The molybdopterin synthase sulfur carrier subunit from Aliicoccus persicus poses a mixed chemical problem. Its site has hydrophobic side chains lying among lysines and glutamates, so a binder must cover a greasy patch while accommodating charges of both signs.

The target sequence is: MKVLLFAGLKQKVGREFIDIPVEQSLEVSALRENIEEIAPTLNGEVYMVAVNENFVRADYRVQKEDTVALIPPVSGG

The starting binder, a 115-residue nanobody, is: QVQLQESGGGLVQAGGSLRLSCAASGSVSSHNVRTWYRQAPGKQREWVATMWGPDLIDYASSVEGRFTLSRDNAKNTVYLQMNSLKPEDTAVYYCNLYQKGVDYWGQGTQVTVSS

The predicted pose of the binder on its target:
């Protein structure tokens, strides 16, 4: 699964996206843990998770074919 | 299933402008991500700009303020307006469409900026 990084998040990681292995699905809370394990520079950063252009909560289940992005609050754009 | 066609490349003098187009045909999802990359001879491919929906647009620092992404959803087409062009912008420009876990690529369009 490709996880897109927007705005300052991209600079913190040094890439425009992160690849996360997803077999079928996982909760957003587990996705955030996997992302921050691969990209520790995101630890402690405030960001929202968007799935197929909709902001979602921690218990949302992401499918492996979904489009996912991390978006910093209020500074989109 | 998805085909991309870039157009609008060419030769231009430094300080000039070009508008690139990337038309998508086939089964295009409403959640697609549109990205421009460029590659100059002997260099690695460089990310230029990404668009996901009308409000989620991002640019590389090297082009920010000079390049503008826009789209025409009725035509499934993304545009890259390139202003204040520099010789360093000389490259083959590739459009990418990402949807449902799959990347689709165009053939590329050459942009040459003379000094």
């Amino acid at each position: 699964m490709k996880v897109l990084l927007f705005a300052g998040l991209k600079q913190k990681v040094g890439r425009e996206f992160i690849d996360i292995p997803v077999e079928q699905s996982l909760e957003v809370s587990a996705l955030r843990e996997n992302i921050e394990e691969i990209a520790p520079t995101l630890n402690g950063e405030v960001y929202m998770v968007a799935v197929n252009e909709n902001f979602v909560r921690a218990d949302y289940r992401v499918q492996k074919e979904d489009t996912v992005a991390l978006i910093p609050p209020v500074s989109g754009g | 299933q998805v085909q991309l066609q870039e157009s609008g490349g060419g030769l231009v003098q430094a300080g000039g402008s070009l508008r690139l187009s990337c038309a998508a045909s086939g089964s295009v999802s409403s959640h697609n991500v549109r990205t421009w990359y460029r590659q100059a001879p002997g260099k690695q491919r460089e990310w230029v700009a990404t668009m996901w929906g009308p409000d989620l647009i991002d640019y590389a620092s090297s082009v920010e303020g000079r390049f503008t992404l826009s789209r025409d959803n009725a035509k499934n087409t993304v545009y890259l307006q390139m202003n204040s062009l520099k010789p360093e912008d000389t490259a083959v420009y590739y459009c990418n469409l990402y949807q449902k876990g799959v990347d689709y690529w165009g053939q590329g369009t050459q942009v040459t900026v003379s000094s």

Numbering is sequential along each chain and follows no antibody scheme. All structures and outcomes here are computed, and none has been tested experimentally.

At the start, the binder's CDR2 sets W52, L56 and D58 against target F6. From CDR1, H31 meets target N52 and V33 meets target L4. Framework Y37 and W47 reach target E16, while Y98 and D103 in CDR3 hold target K2.

## Round 1

Scoring G53S, D55E, D58N and G101T together suggests far poorer binding than the starting design. Binder D58 originally touches target F6, hydrogen-bonds to the A7 backbone and forms a salt bridge with K10. The other replaced residues make little contact, so the lost charge is my suspect, although the variant gives no reliable pose to inspect.

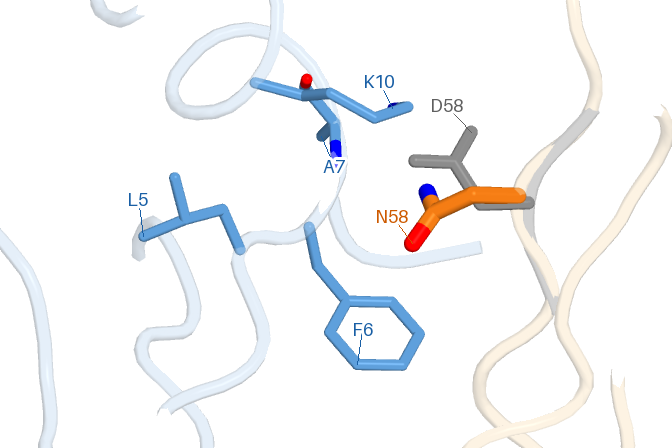
D58N is overlaid on the earlier pose, with the old side chain gray, the new one orange, and target L5, F6, A7 and K10 blue. Only one of the repeated predictions is pictured each time, with dashes for its possible hydrogen bonds; the discussion ignores those that don't recur across predictions.

## Round 2

The V28I, G53L, I57T, D58Q variant is predicted to bind far worse than the start. It has no dependable placement. Glutamine, like asparagine, cannot supply a negative charge to target K10, though three other substitutions cloud that inference.

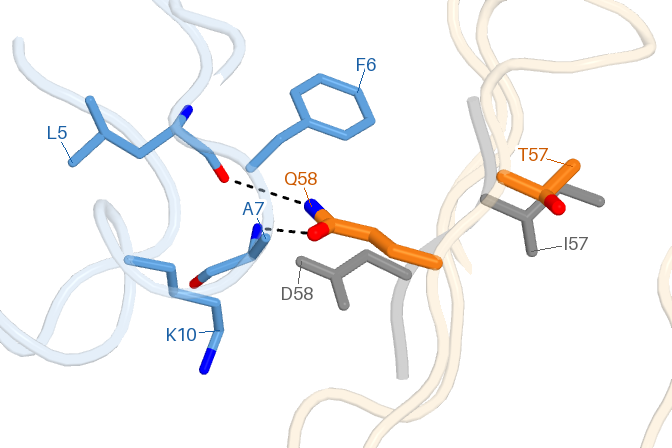
D58Q and I57T are shown with target L5, F6, A7 and K10.

## Round 3

Once W52Y, G53M, Y98D and K100P are made, binding is expected to fall sharply. Binder W52 had spanned target residues including F6, A50 and A69, and binder Y98 had held target K2. Smaller side chains could surrender that packing and proline could distort CDR3, but the new pose is too uncertain to tell.

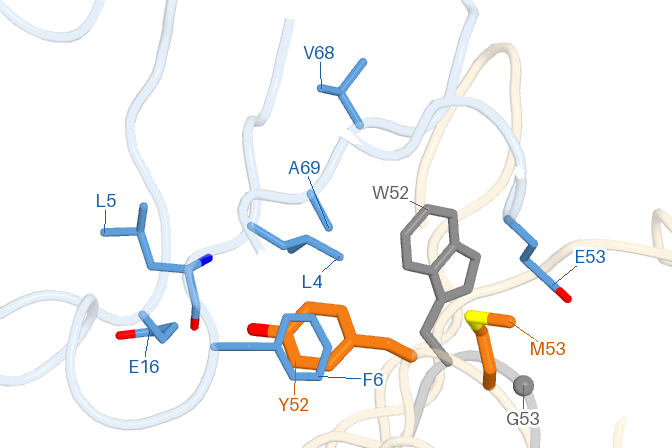
W52Y and G53M are overlaid on the earlier pose near target F6, E53 and A69.

## Round 4

In predicted binding, T50V with D55W is neither a gain nor a loss. Binder V50 now rests on target F6, and W55 reaches target E53, F55 and I71, where aspartate had no steady contact. Binder W52 loses target F6, however, which may cancel the benefit. The starting design stays.

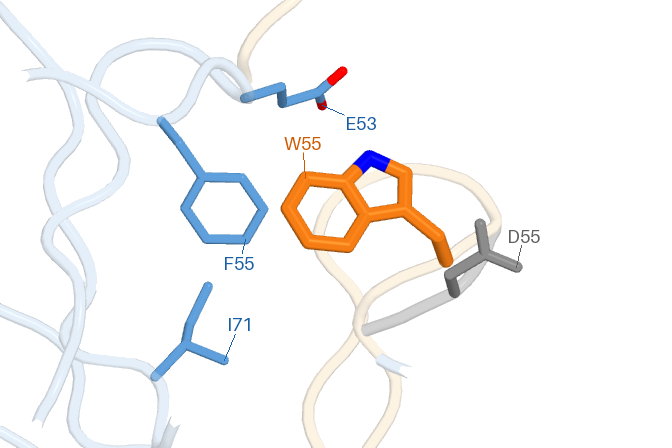
D55W is shown with target E53, F55 and I71.

## Round 5

With W52A, G53V, G101K and D103E, the modelled grip is far weaker, and no clear pose emerges. Alanine strips away the broad ring of binder W52, while glutamate lengthens the acid that paired with target K2. Either could matter, as could replacing two glycines.

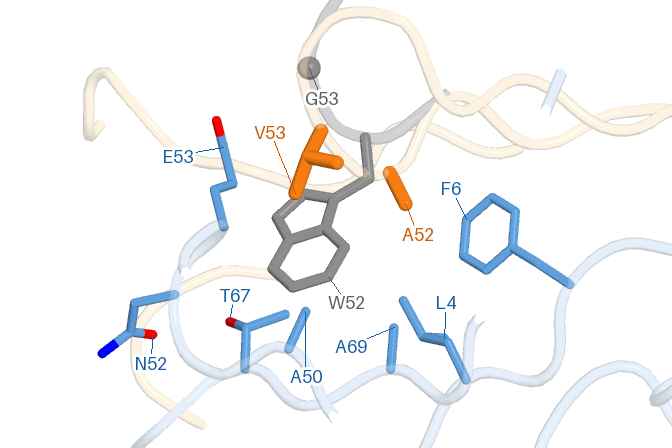
W52A and G53V are overlaid on the earlier pose near target F6, A50 and E53.

## Round 6

Scoring W52L with G53S suggests better binding, and both are carried forward. Of the tryptophan's contacts, leucine keeps only target F6, while serine settles against target E53, which glycine only grazed. Binder H31 gains packing on target E53 but loses its hydrogen bond to the target N52 backbone, and binder L56 leaves target F6. The contacts alone do not explain the gain; perhaps the smaller leucine lets the loop seat more comfortably.

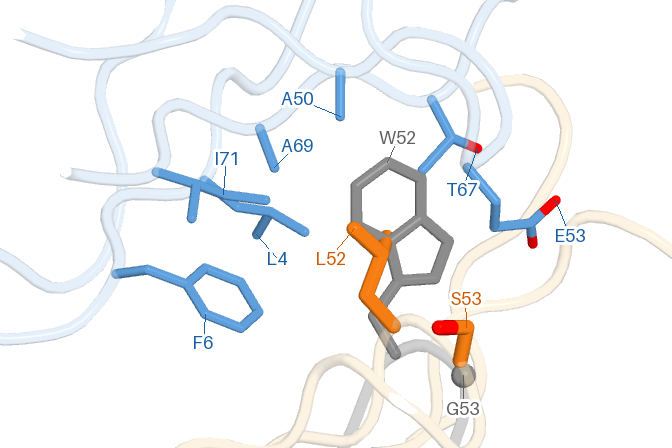
W52L and G53S are shown with target F6, A50, E53 and T67.

## Round 7

The I57P, D103K variant is predicted to bind far worse than the best design so far, now that of round 6. Binder D103 had formed a salt bridge with target K2, so lysine probably brings repulsion, and proline may strain CDR2. There is no trustworthy pose to check either idea.

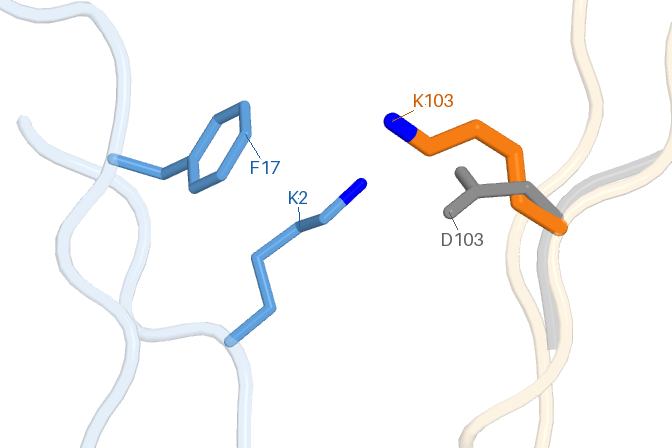
D103K is overlaid on the earlier pose beside target K2 and F17.

## Round 8

Once D58N and K100R are introduced, binding is expected to drop steeply. The binder can no longer be placed reliably. Its K100 only brushed target E65, and arginine keeps that charge, so suspicion again falls on removing the acid facing target K10.

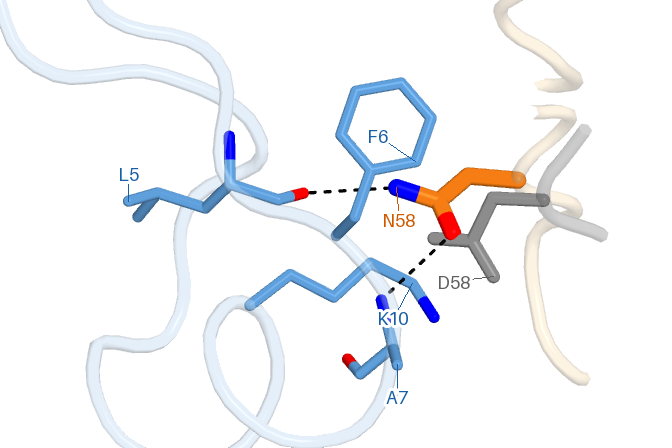
D58N is shown with target L5, F6, A7 and K10.

## Round 9

In predicted binding, H31E with Y98Q is a large step backward. Binder H31 had hydrogen-bonded to target E53, which a glutamate would probably repel, and glutamine removes the ring lying against target K2. The pose is unresolved, and I cannot separate the two effects.

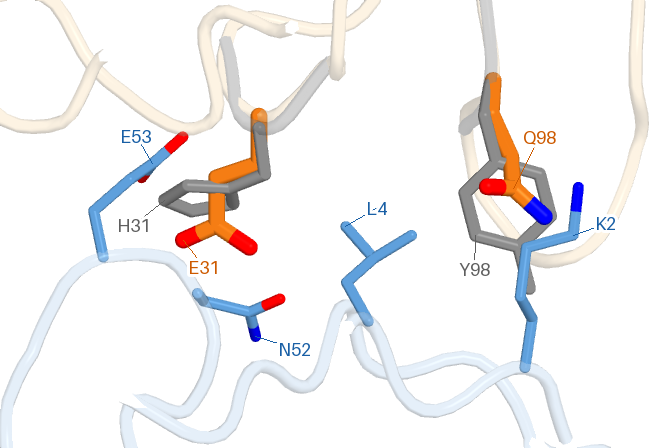
H31E and Y98Q are overlaid on the earlier pose with target K2, L4, N52 and E53.

## Round 10

With L52W, S53G, Y98F and V102T, the computed grip is far poorer, with no settled pose. The first two simply restore the starting CDR2, which did dock, so the CDR3 changes look suspect. Binder V102 had no steady contact, whereas Y98, beside target K2, loses its hydroxyl.

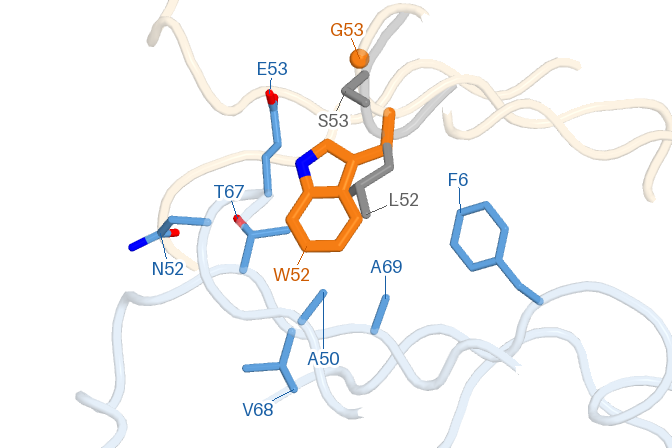
L52W and S53G are shown with target F6, A50, E53 and A69.

## Round 11

Scoring V33L with Y98F suggests much poorer binding. Binder V33 had fitted against target L4, where the longer leucine may crowd the interface, and the tyrosine hydroxyl is again missing. No credible pose distinguishes these possibilities.

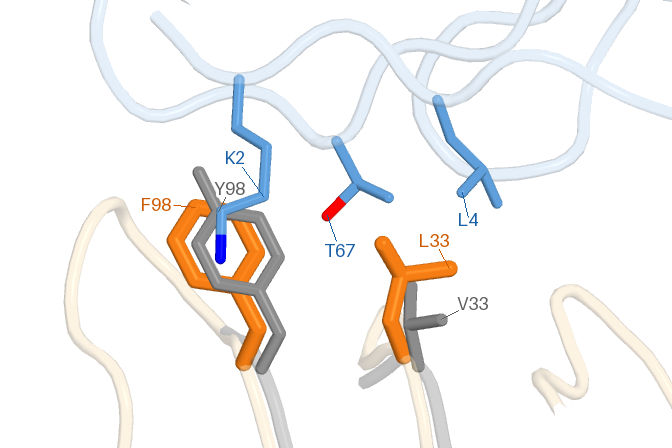
V33L and Y98F are shown with target K2, L4 and T67.

## Round 12

The S30R, I57L, Y98V, G101T variant is predicted to bind far worse than the best design so far. Its placement is uncertain. Of the replaced residues, only Y98 made substantial contact, and a short, branched valine may be unable to reproduce its packing on target K2.

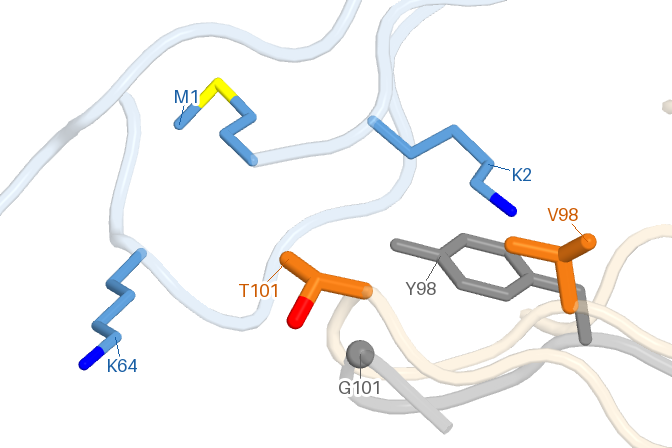
Y98V and G101T are shown with target M1, K2 and K64.

## Round 13

Once L52W and Y98F are combined, binding is expected to decrease greatly. The old side chains met target F6 and K2, respectively; the new ones cannot be located reliably. Y98F keeps appearing in poor variants, hinting that the hydroxyl matters, but it is never tested alone.

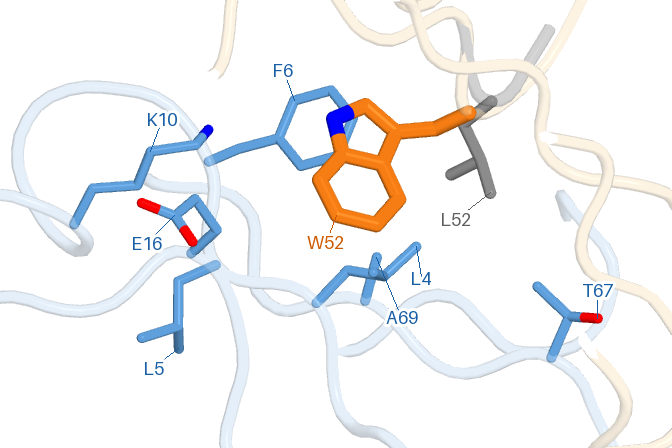
L52W is overlaid on the earlier pose near target L4, F6, T67 and A69.

## Round 14

In predicted binding, the combination of S53R, L56F, Y98D and K100R is a major setback, without a convincing pose. Binder S53 had touched target E53, and binder L56 target I71; both become bulkier. Aspartate might seem a natural partner for target K2, but it sacrifices the tyrosine ring, a plausible cost.

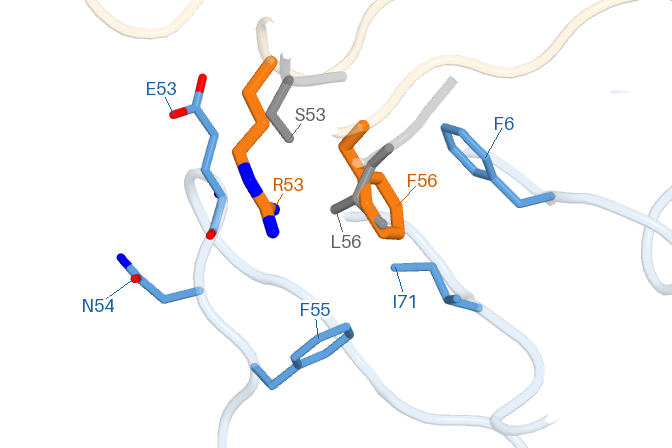
L56F and S53R are shown with target F6, E53, F55 and I71.

## Round 15

With L56F and G101D, the binder is predicted to grip far better, and both are kept. Where leucine touched only target I71, phenylalanine gathers target F6, F55 and I71 into a hydrophobic cluster. Binder D101, replacing a glycine that grazed target E65, forms a salt bridge with target K64 and hydrogen-bonds to the target M1 backbone. Binder K100 also settles against target E65.

Either substitution could drive the gain. It also suggests that round 14 suffered from the changes accompanying L56F.

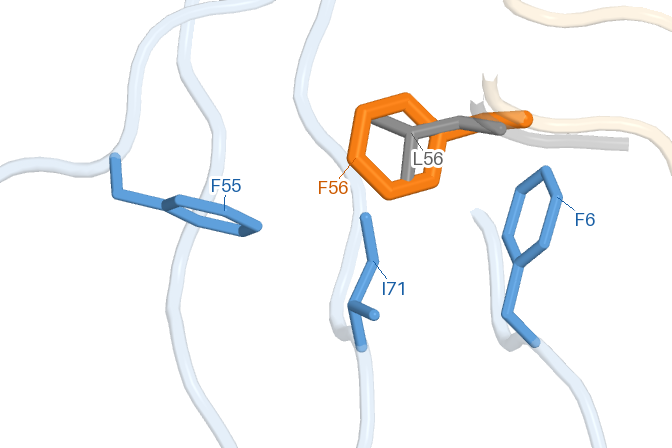
L56F is shown with target F6, F55 and I71.

## Round 16

Scoring D58Y with D103S suggests far poorer binding than the round 15 design. These remove the acids paired with target K10 and K2, respectively. No reliable pose remains, so the newly gained contacts apparently cannot compensate.

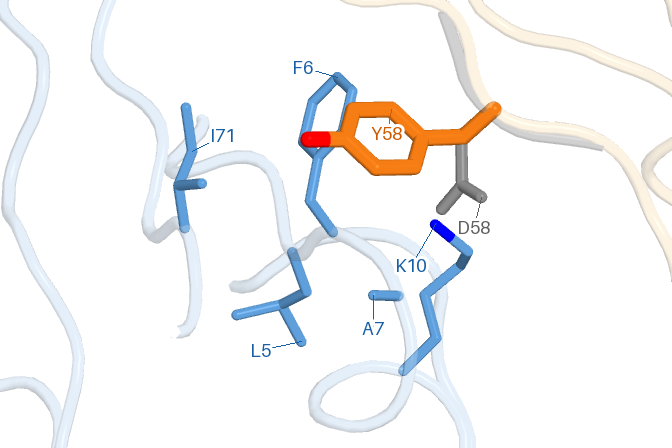
D58Y is overlaid on the earlier pose near target F6, A7 and K10.

## Round 17

The S30R, S53G, P54Y, D55S variant is predicted to bind better and becomes the best design so far. Binder positions 54 and 55, previously without steady contacts, now make backbone hydrogen bonds to target E53, and S55 adds another through its side chain. Binder R30 and G53 only skim that glutamate.

Binder L52 also gains target E53 and T67, and F56 gains target A50. Removing proline and restoring glycine may let the loop reshape, though no single substitution can take the credit.

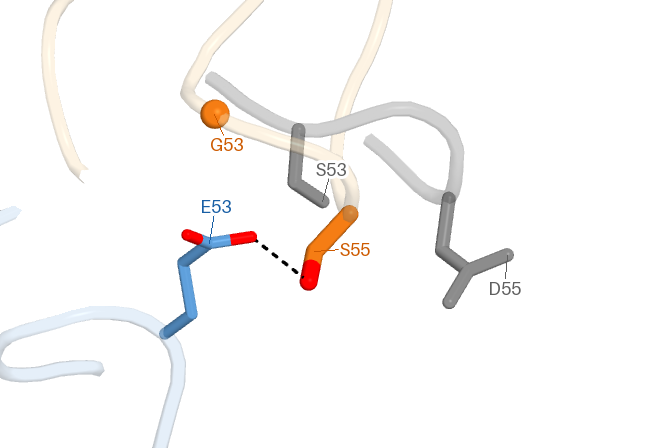
D55S and S53G are shown with target E53.

## Round 18

Once R30V and G53I are made, binding is expected to decrease, so neither is kept. Both positions still only graze target E53, but binder L52 loses target T67 and binder F56 loses target A50. I suspect an indirect effect, with branched isoleucine restricting a loop shape that glycine allows.

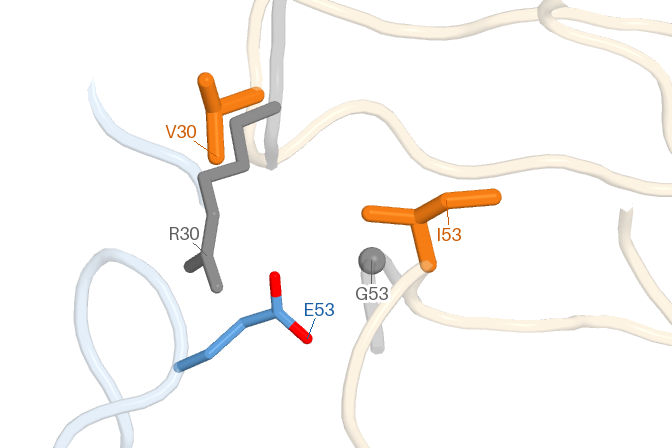
G53I and R30V are shown with target E53.

## What this target wants

The overall best is the round 17 design, predicted to bind far better than the start, with a confidently modelled interface. It carries S30R, W52L, P54Y, D55S, L56F and G101D.

Its sequence is: QVQLQESGGGLVQAGGSLRLSCAASGSVSRHNVRTWYRQAPGKQREWVATMLGYSFIDYASSVEGRFTLSRDNAKNTVYLQMNSLKPEDTAVYYCNLYQKDVDYWGQGTQVTVSS

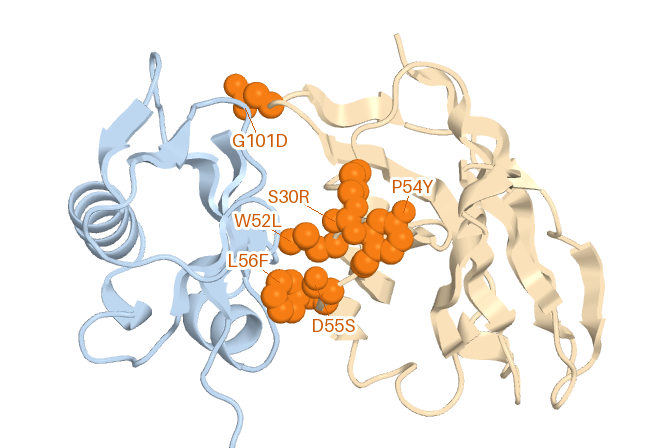
The whole final complex shows the target in pale blue and the binder in pale orange, with side chains that differ from the start as orange spheres.

The predictions favor a hydrophobic centre held by acidic anchors. Binder L52 and F56 cover the patch around target F6, with V33 against target L4. Aspartates at binder positions 58, 101 and 103 pair with target K10, K64 and K2, respectively. Target E53 takes hydrogen bonds from binder H31 and the loop at 54 and 55, and the favored designs have a small glycine or serine at binder position 53. Binder Y98 stays against target K2, while framework Y37 and W47, never varied, hold target E16.

The predictions discourage removing the acids at binder positions 58 and 103, placing an acid opposite target E53, enlarging binder position 53 beyond serine, or replacing Y98, even with phenylalanine. Each warning is inferred from substitutions made in combination. Extra contact alone is a poor guide: a variant with tryptophan at binder position 55 gains contacts without predicted benefit, while one with leucine at 52 sheds them and is predicted to improve.